Varying a minibinder against the amidohydrolase PncC

The target was the nicotinamide-nucleotide amidohydrolase PncC from Planctomycetota, or possibly one domain of it.

Target sequence: MEIEQRNLQPATQLAELLEATKTTIVFAESCTAGLVSATLAAVPGISKWLCGSAVVYREATKVGWLGVDEEQLKRHSAVSAEVTTELAVGVLNRTPEAKLAVAVTGHLGPNAPSIQDGVIFIAVRRRDDSVQDVVSTRFQLSSVDRVDRQHEAADRVIAAAIAAMVVV

Starting binder sequence: MRVTVTVPSTSKDDLEIEVTFINDKGDVFKATVTRTIKDGIATIILIGDGLSETTLRYALHMVLGDVKEIEFEIEN

Predicted structure:
Amino acid sequence: MEIEQRNLQPATQLAELLEATKTTIVFAESCTAGLVSATLAAVPGISKWLCGSAVVYREATKVGWLGVDEEQLKRHSAVSAEVTTELAVGVLNRTPEAKLAVAVTGHLGPNAPSIQDGVIFIAVRRRDDSVQDVVSTRFQLSSVDRVDRQHEAADRVIAAAIAAMVVV
Amino acid sequence: MRVTVTVPSTSKDDLEIEVTFINDKGDVFKATVTRTIKDGIATIILIGDGLSETTLRYALHMVLGDVKEIEFEIEN
């Protein structure tokens, strides 16, 4: 029997940081389709810190579940810094217990336009009573295969969450 | 603005990312962060304006992967 192996060391590292800082986390996942939360769920003890994940695959679901502004979708498309930022804000606002939100959108291909093919956006939002900025990062995924790209995207989301925990 | 960081790295891949920062007024700022690997050394260059120190550190850590304090000097 061949056992599928996934490098869980980054997910374990994130879980340790969430425990150390007592940070609860929530996700808004488009192209990763729940793979981020599934990867974290493999870590024992994560239920204390993982609030959940909203899989908002379609534009209508982004609007209806997380309150993405339809004008922003028209102006920037779903795969953009602006819409991904709104997903992070929206999922955080709808998850009162969460202290950190991370959202991801992207085109895994293969038939995306050339400038968007394999491109993802990741947005991070921390809960704070003071003014807090939202940061979005655009990545060109190095993988070519759609399944490999989906795994790479999930790995990048976990890395972004780790980076957000380090700079507190 | 320009920030340069040089650190040991086991990675072999160069990386380029674009970071977008949106403040509470709705102003949009962008930075490019590159990581170049040579002989086990990563050189990370961030070029952009208007980023807070927290956002600068987040952007640098996105390409570093390690949990470490980063010393850097900002060039205008």

All structures and changes in binding were computed predictions, and none was measured in the lab.

The first candidate made three mutations to the starting design, L15F and I22V in the second strand and T54Y in the helix, and predicted binding was reduced. Originally, binder Leu15 rested against target Arg156, while binder Ile22 lay on target Thr85 and formed a backbone hydrogen bond with Val134. The candidate docked differently. Its Phe15 met target Leu17, Ala20 and Thr21, Val22 lost the hydrogen bond, and Tyr54 found no lasting partner. No single mutation could be blamed, and the starting design remained the template, the best design so far.

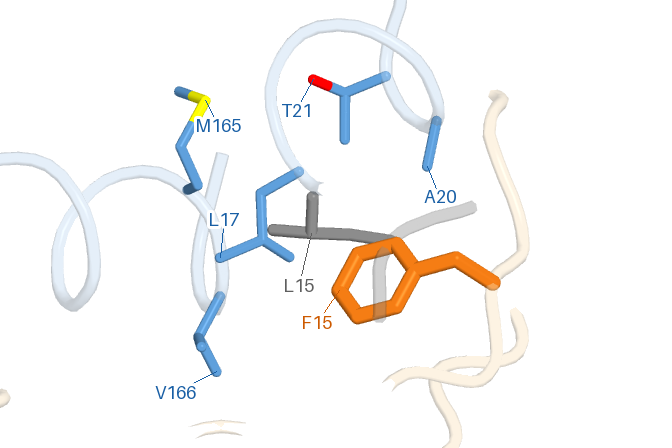
L15F near target Leu17, Ala20 and Thr21, with the old binder overlaid on the new pose, the old side chain gray, the new one orange and target residues blue. Here and below, any dashes link polar atoms that lie close in one sampled model; the text goes by what most predictions agree on, which may be fewer bonds.

Next came F21L, in the second strand, and the predicted effect was strongly negative. Binder Phe21 had leaned on target Asp133, but with leucine there the binder could not be placed reliably. The smaller side chain may have given up the ring's packing while offering the aspartate nothing polar in return.

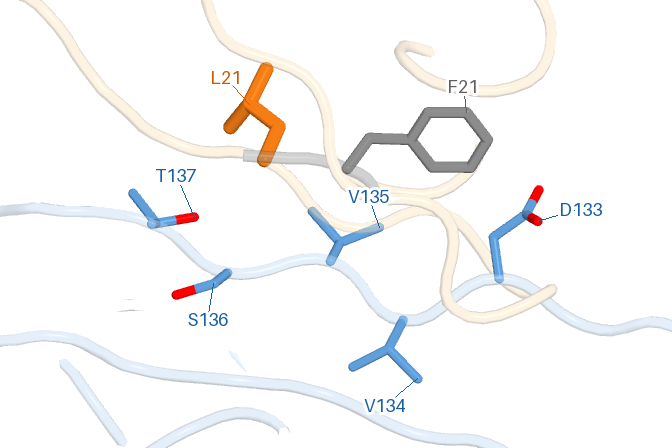
F21L, overlaid on the earlier pose, beside target residues Asp133 to Thr137.

N23Y, further along that strand, was expected to hurt. The tyrosine pressed against target Asp133, which the asparagine had only grazed, and binder Met62 gained a backbone hydrogen bond to target Arg156. However, binder Leu15, Phe21 and Thr55 lost their respective contacts with target Arg156, Asp133 and Val135. Making room for the ring seemed to cost more elsewhere than it gained locally.

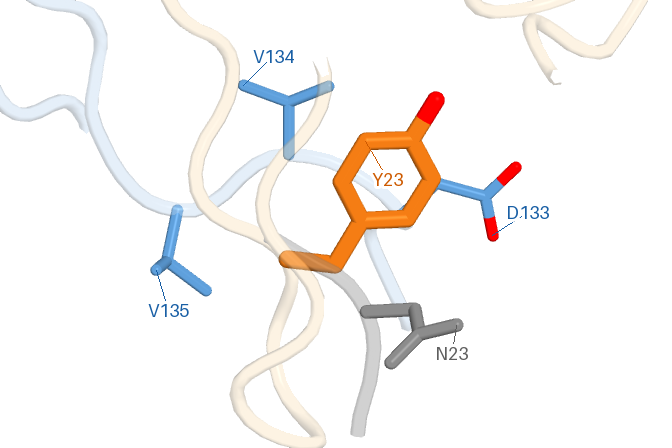
N23Y beside target Asp133, Val134 and Val135, with the old binder overlaid on the new pose.

A candidate combining L15W in the strand, D24F in a loop and Y58I in the helix was predicted to destabilize the complex severely. No dependable binding arrangement emerged. In the template, binder Tyr58 covered a hydrophobic patch formed by target Val124, Val135, Ala160, Ala163 and Ala164. Isoleucine may have been too small to span it, although the new aromatic groups, at positions that had faced the target's charged Arg156 and Asp133, could also have been responsible.

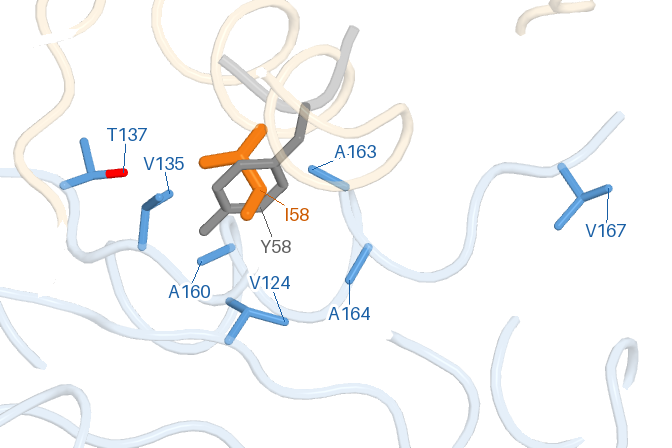
Y58I with target Val124, Val135, Ala160, Ala163 and Ala164.

With I17Q and V19N in the strand and T55E in the helix, predicted binding was sharply reduced. Binder Ile17 had sat against target Thr137 and Phe139, Val19 had brushed the same target strand, and Thr55 had met target Val135. The candidate had no convincing placement. Polar or charged groups probably suited this largely nonpolar surface poorly, since burying them means stripping away water, but their separate effects were unknown.

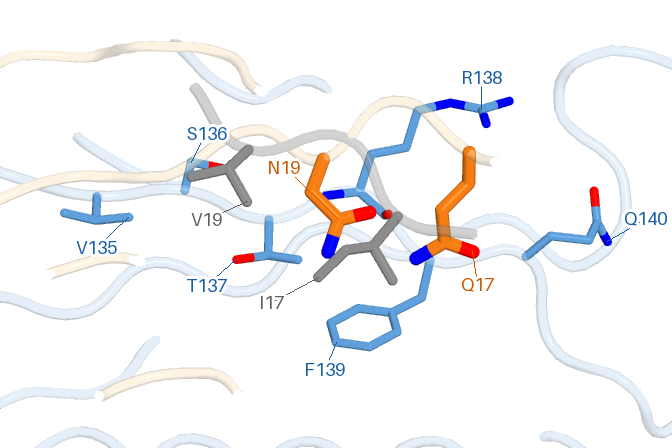
I17Q and V19N, overlaid on the earlier pose, along target residues Val135 to Gln140.

The strand mutation F21Q was expected to help greatly. Like the phenylalanine before it, binder Gln21 lay against target Asp133, so the contacts alone did not explain the gain. Given the leucine result, a reasonable inference was that this spot beside a carboxylate preferred a polar amide to either hydrophobic side chain. This candidate became the template.

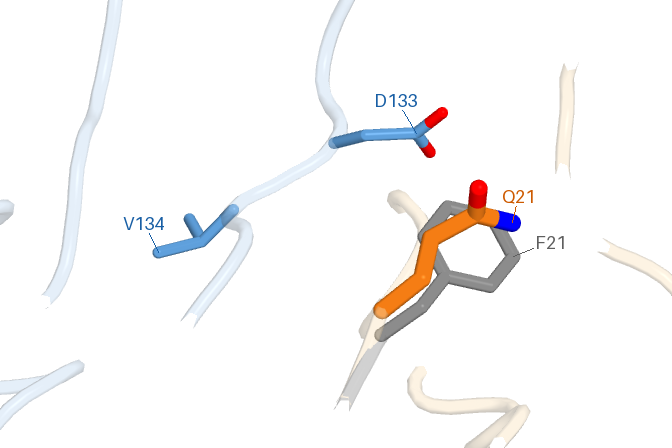
F21Q next to target Asp133 and Val134.

On that template, R57I in the helix left predicted binding essentially unchanged. Isoleucine touched target Val167, as arginine had. Elsewhere, binder Leu15 took over from Met62 against target Phe139, and binder Thr54 settled onto Val167. The arginine's charge appeared unnecessary for this contact, and the mutation was not kept.

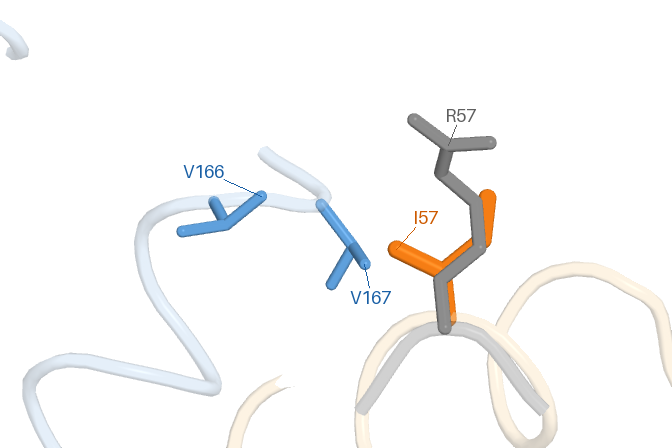
R57I beside target Val166 and Val167.

T54R, also in the helix, had a roughly neutral predicted effect. The threonine had made only glancing contact with target Arg126 and Val167. The arginine formed a salt bridge with target Asp128, but it also approached the positive charge of Arg126. Attraction and repulsion may have cancelled, and the template stayed as it was.

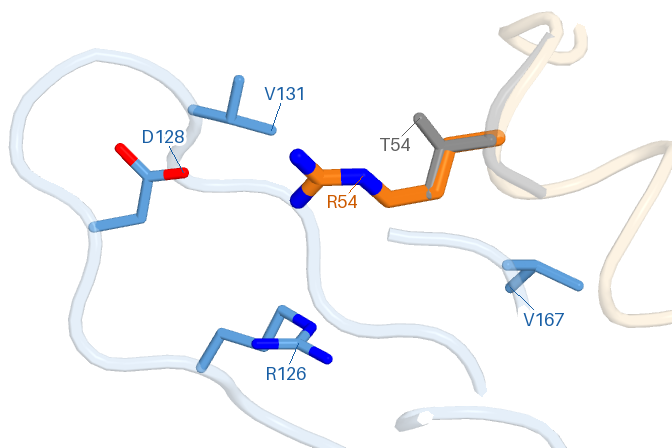
T54R among target Arg126, Asp128, Val131 and Val167.

Back in the strand, E18W was predicted to destabilize the complex markedly. Binder Glu18 had rested against target Arg138, with a hydrogen bond joining their backbones, whereas the tryptophan candidate could not be docked with confidence. This particular template may have depended on the acidic side chain near the arginine, or been unable to accommodate a bulky ring.

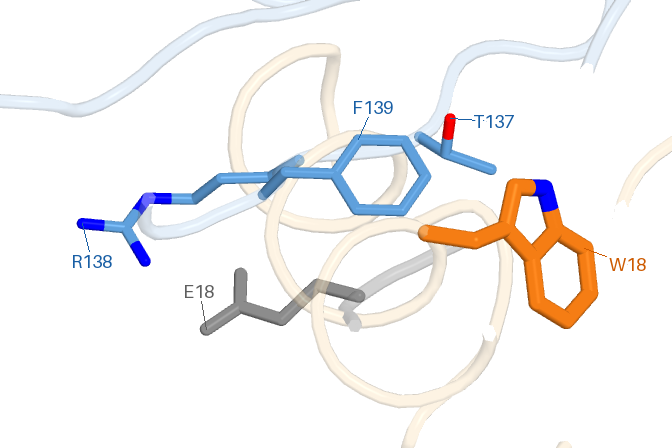
E18W, overlaid on the earlier pose, near target Thr137, Arg138 and Phe139.

Another candidate joined E18R in the strand to R57D and Y58L in the helix, and it was expected to hurt considerably. Binder Arg18 kept the backbone hydrogen bond but put a like charge beside target Arg138. Binder Asp57 still touched target Val167. Binder Leu58, unlike tyrosine, failed to reach target Val124 and Ala160, and binder Met62 lost target Ala163. Repulsion and thinner hydrophobic coverage were both plausible causes, and this candidate could not separate them.

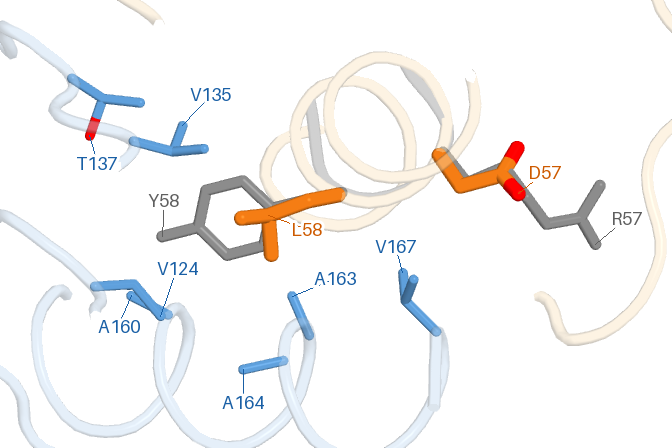
Y58L and R57D facing target Val124, Val135, Ala160, Ala163, Ala164 and Val167.

With L15E in the strand and L56I and M62I in the helix, predicted binding was improved. Where binder Leu15 had simply rested on target Arg156, Glu15 formed a salt bridge. Binder Ile62 kept methionine's contacts with target Phe139, Ala160 and Ala163, while position 56 had no persistent target contact before or after. A salt bridge also appeared between binder Asp24 and target Arg125. Charge pairing offered a likely explanation, but none of the mutations was tested alone. All three entered the template.

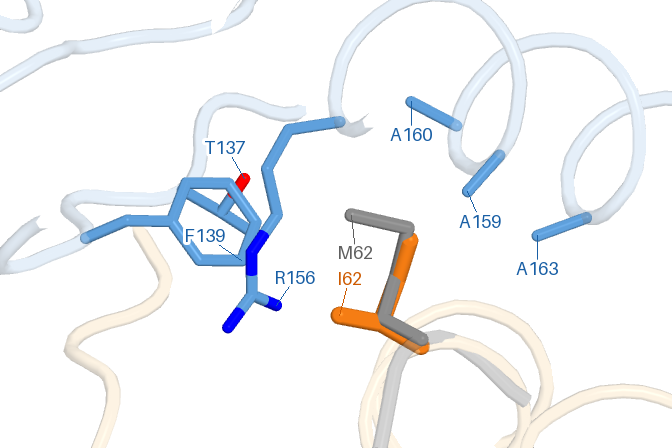
M62I against target Phe139, Ala160 and Ala163.

Shortening the helix's new isoleucine with I62V left predicted binding about the same. Valine still reached target Phe139 but no longer met Ala160 or Ala163. The position apparently tolerated a smaller hydrophobic group, perhaps because the contact with the aromatic ring survived. The template retained Ile62.

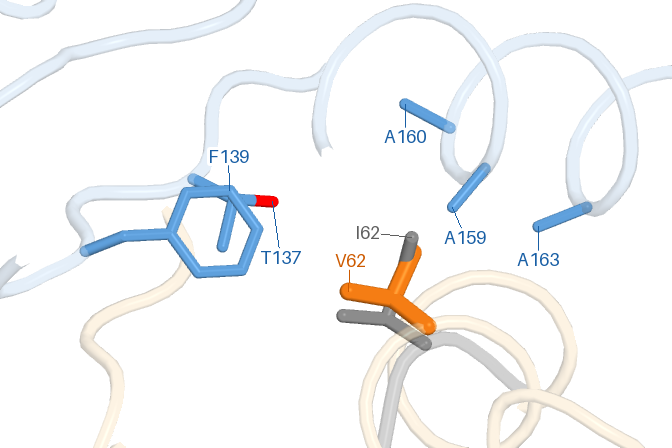
I62V near target Phe139, Ala160 and Ala163.

For D66N, in the loop after the helix, the predicted effect was negligible. The aspartate had no regular partner on the target, and the asparagine merely skimmed target Gln13. Charge seemed to matter little at this fringe of the interface, and Asp66 stayed.

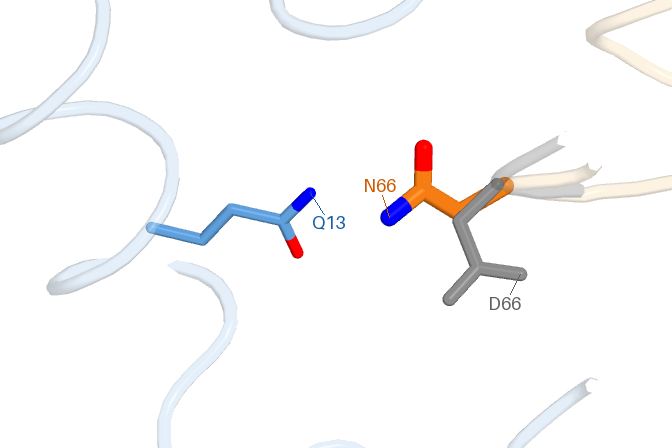
D66N with target Gln13.

The neighboring loop mutation G65P was predicted to stabilize the complex. Neither glycine nor proline made sustained contact with the target. Binder Glu18 actually lost its packing against target Arg138, and binder Asp24 its salt bridge with target Arg125, so the contacts did not account for the result. Proline restricts a backbone that glycine leaves flexible, and it may have held the loop in a shape suited to binding. Pro65 was carried forward.

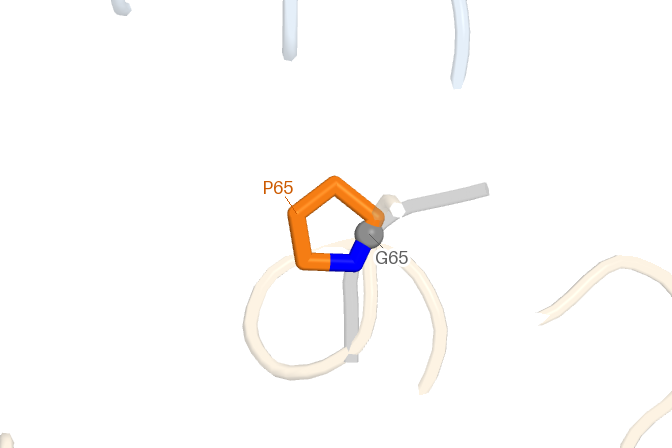
G65P in the binder loop, with no target residue near enough to draw.

E18W was then tried on this template, and predicted binding was effectively unchanged. Binder Trp18 preserved the backbone hydrogen bond to target Arg138 and also lay against that residue. The same mutation had been very damaging in the earlier prediction, so the intervening mutations may have made the interface secure enough to tolerate it. The template kept Glu18.

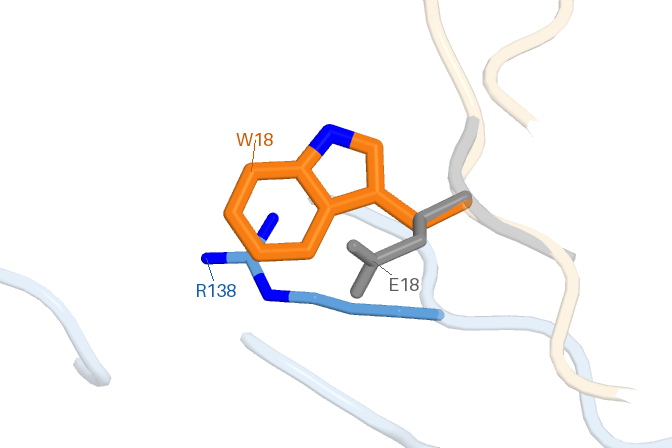
E18W alongside target Arg138.

D13G, in the loop before the second strand, was expected neither to help nor to hurt. Neither residue engaged the target consistently, which probably explained why removing the side chain made so little difference. It was not adopted.

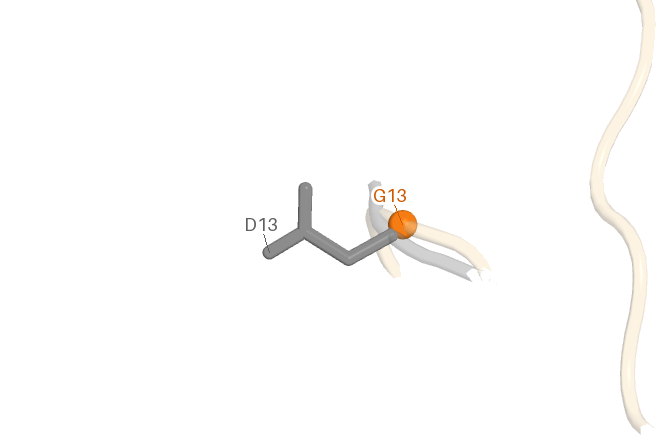
D13G in the binder loop, with no target residue close enough to show.

Reversing a charge in the helix with R57E had no appreciable predicted effect. Glutamate maintained the contact with target Val167, and binder Glu18 regained its packing against target Arg138. As with isoleucine earlier, the side chain's carbon atoms seemed sufficient at position 57, whatever the charge. Arg57 was retained.

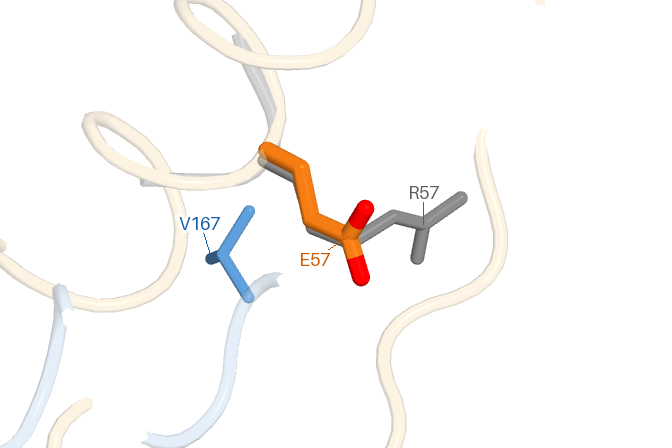
R57E next to target Val167.

The best design overall was the template carrying L15E, F21Q, L56I, M62I and G65P. Its predicted binding was greatly improved over the start, and its interface was modelled with confidence.

Final binder sequence: MRVTVTVPSTSKDDEEIEVTQINDKGDVFKATVTRTIKDGIATIILIGDGLSETTIRYALHIVLPDVKEIEFEIEN

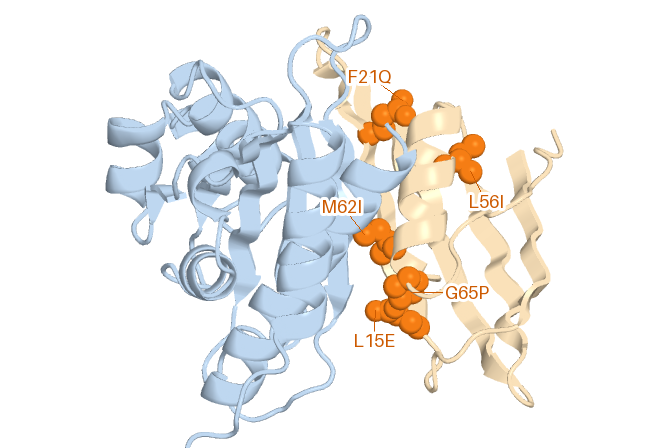
The whole final complex, with the target pale blue, the binder pale orange and the side chains that differ from the start as orange spheres.

Taken together, the predictions favored a binder that paired a strand with the target's strand and laid a helix over the adjacent hydrophobic patch. Binder positions 18, 20 and 22 supplied backbone hydrogen bonds to target Arg138, Ser136 and Val134. Hydrophobic side chains at binder positions 17 and 62 met target Phe139, with isoleucine or valine serving at 62. The large ring of binder Tyr58 covered target Val124, Val135, Ala163 and Ala164, flanked by binder Thr55 and His61.

Around that core, the predictions favored polar glutamine at binder position 21, beside target Asp133, and proline at loop position 65. Glutamate at 15, opposite target Arg156, was favored as part of a combination, while binder positions 13, 54, 57 and 66 tolerated the single mutations tried. The predictions argued against leucine at 21 and tyrosine at 23, and accepted tryptophan at 18 only in the later template. With less certainty, because the mutations came in groups, they also discouraged aromatic residues at 15, polar replacements at 17 and 19, a charge at 55, a smaller side chain at 58, and a positive charge facing target Arg138.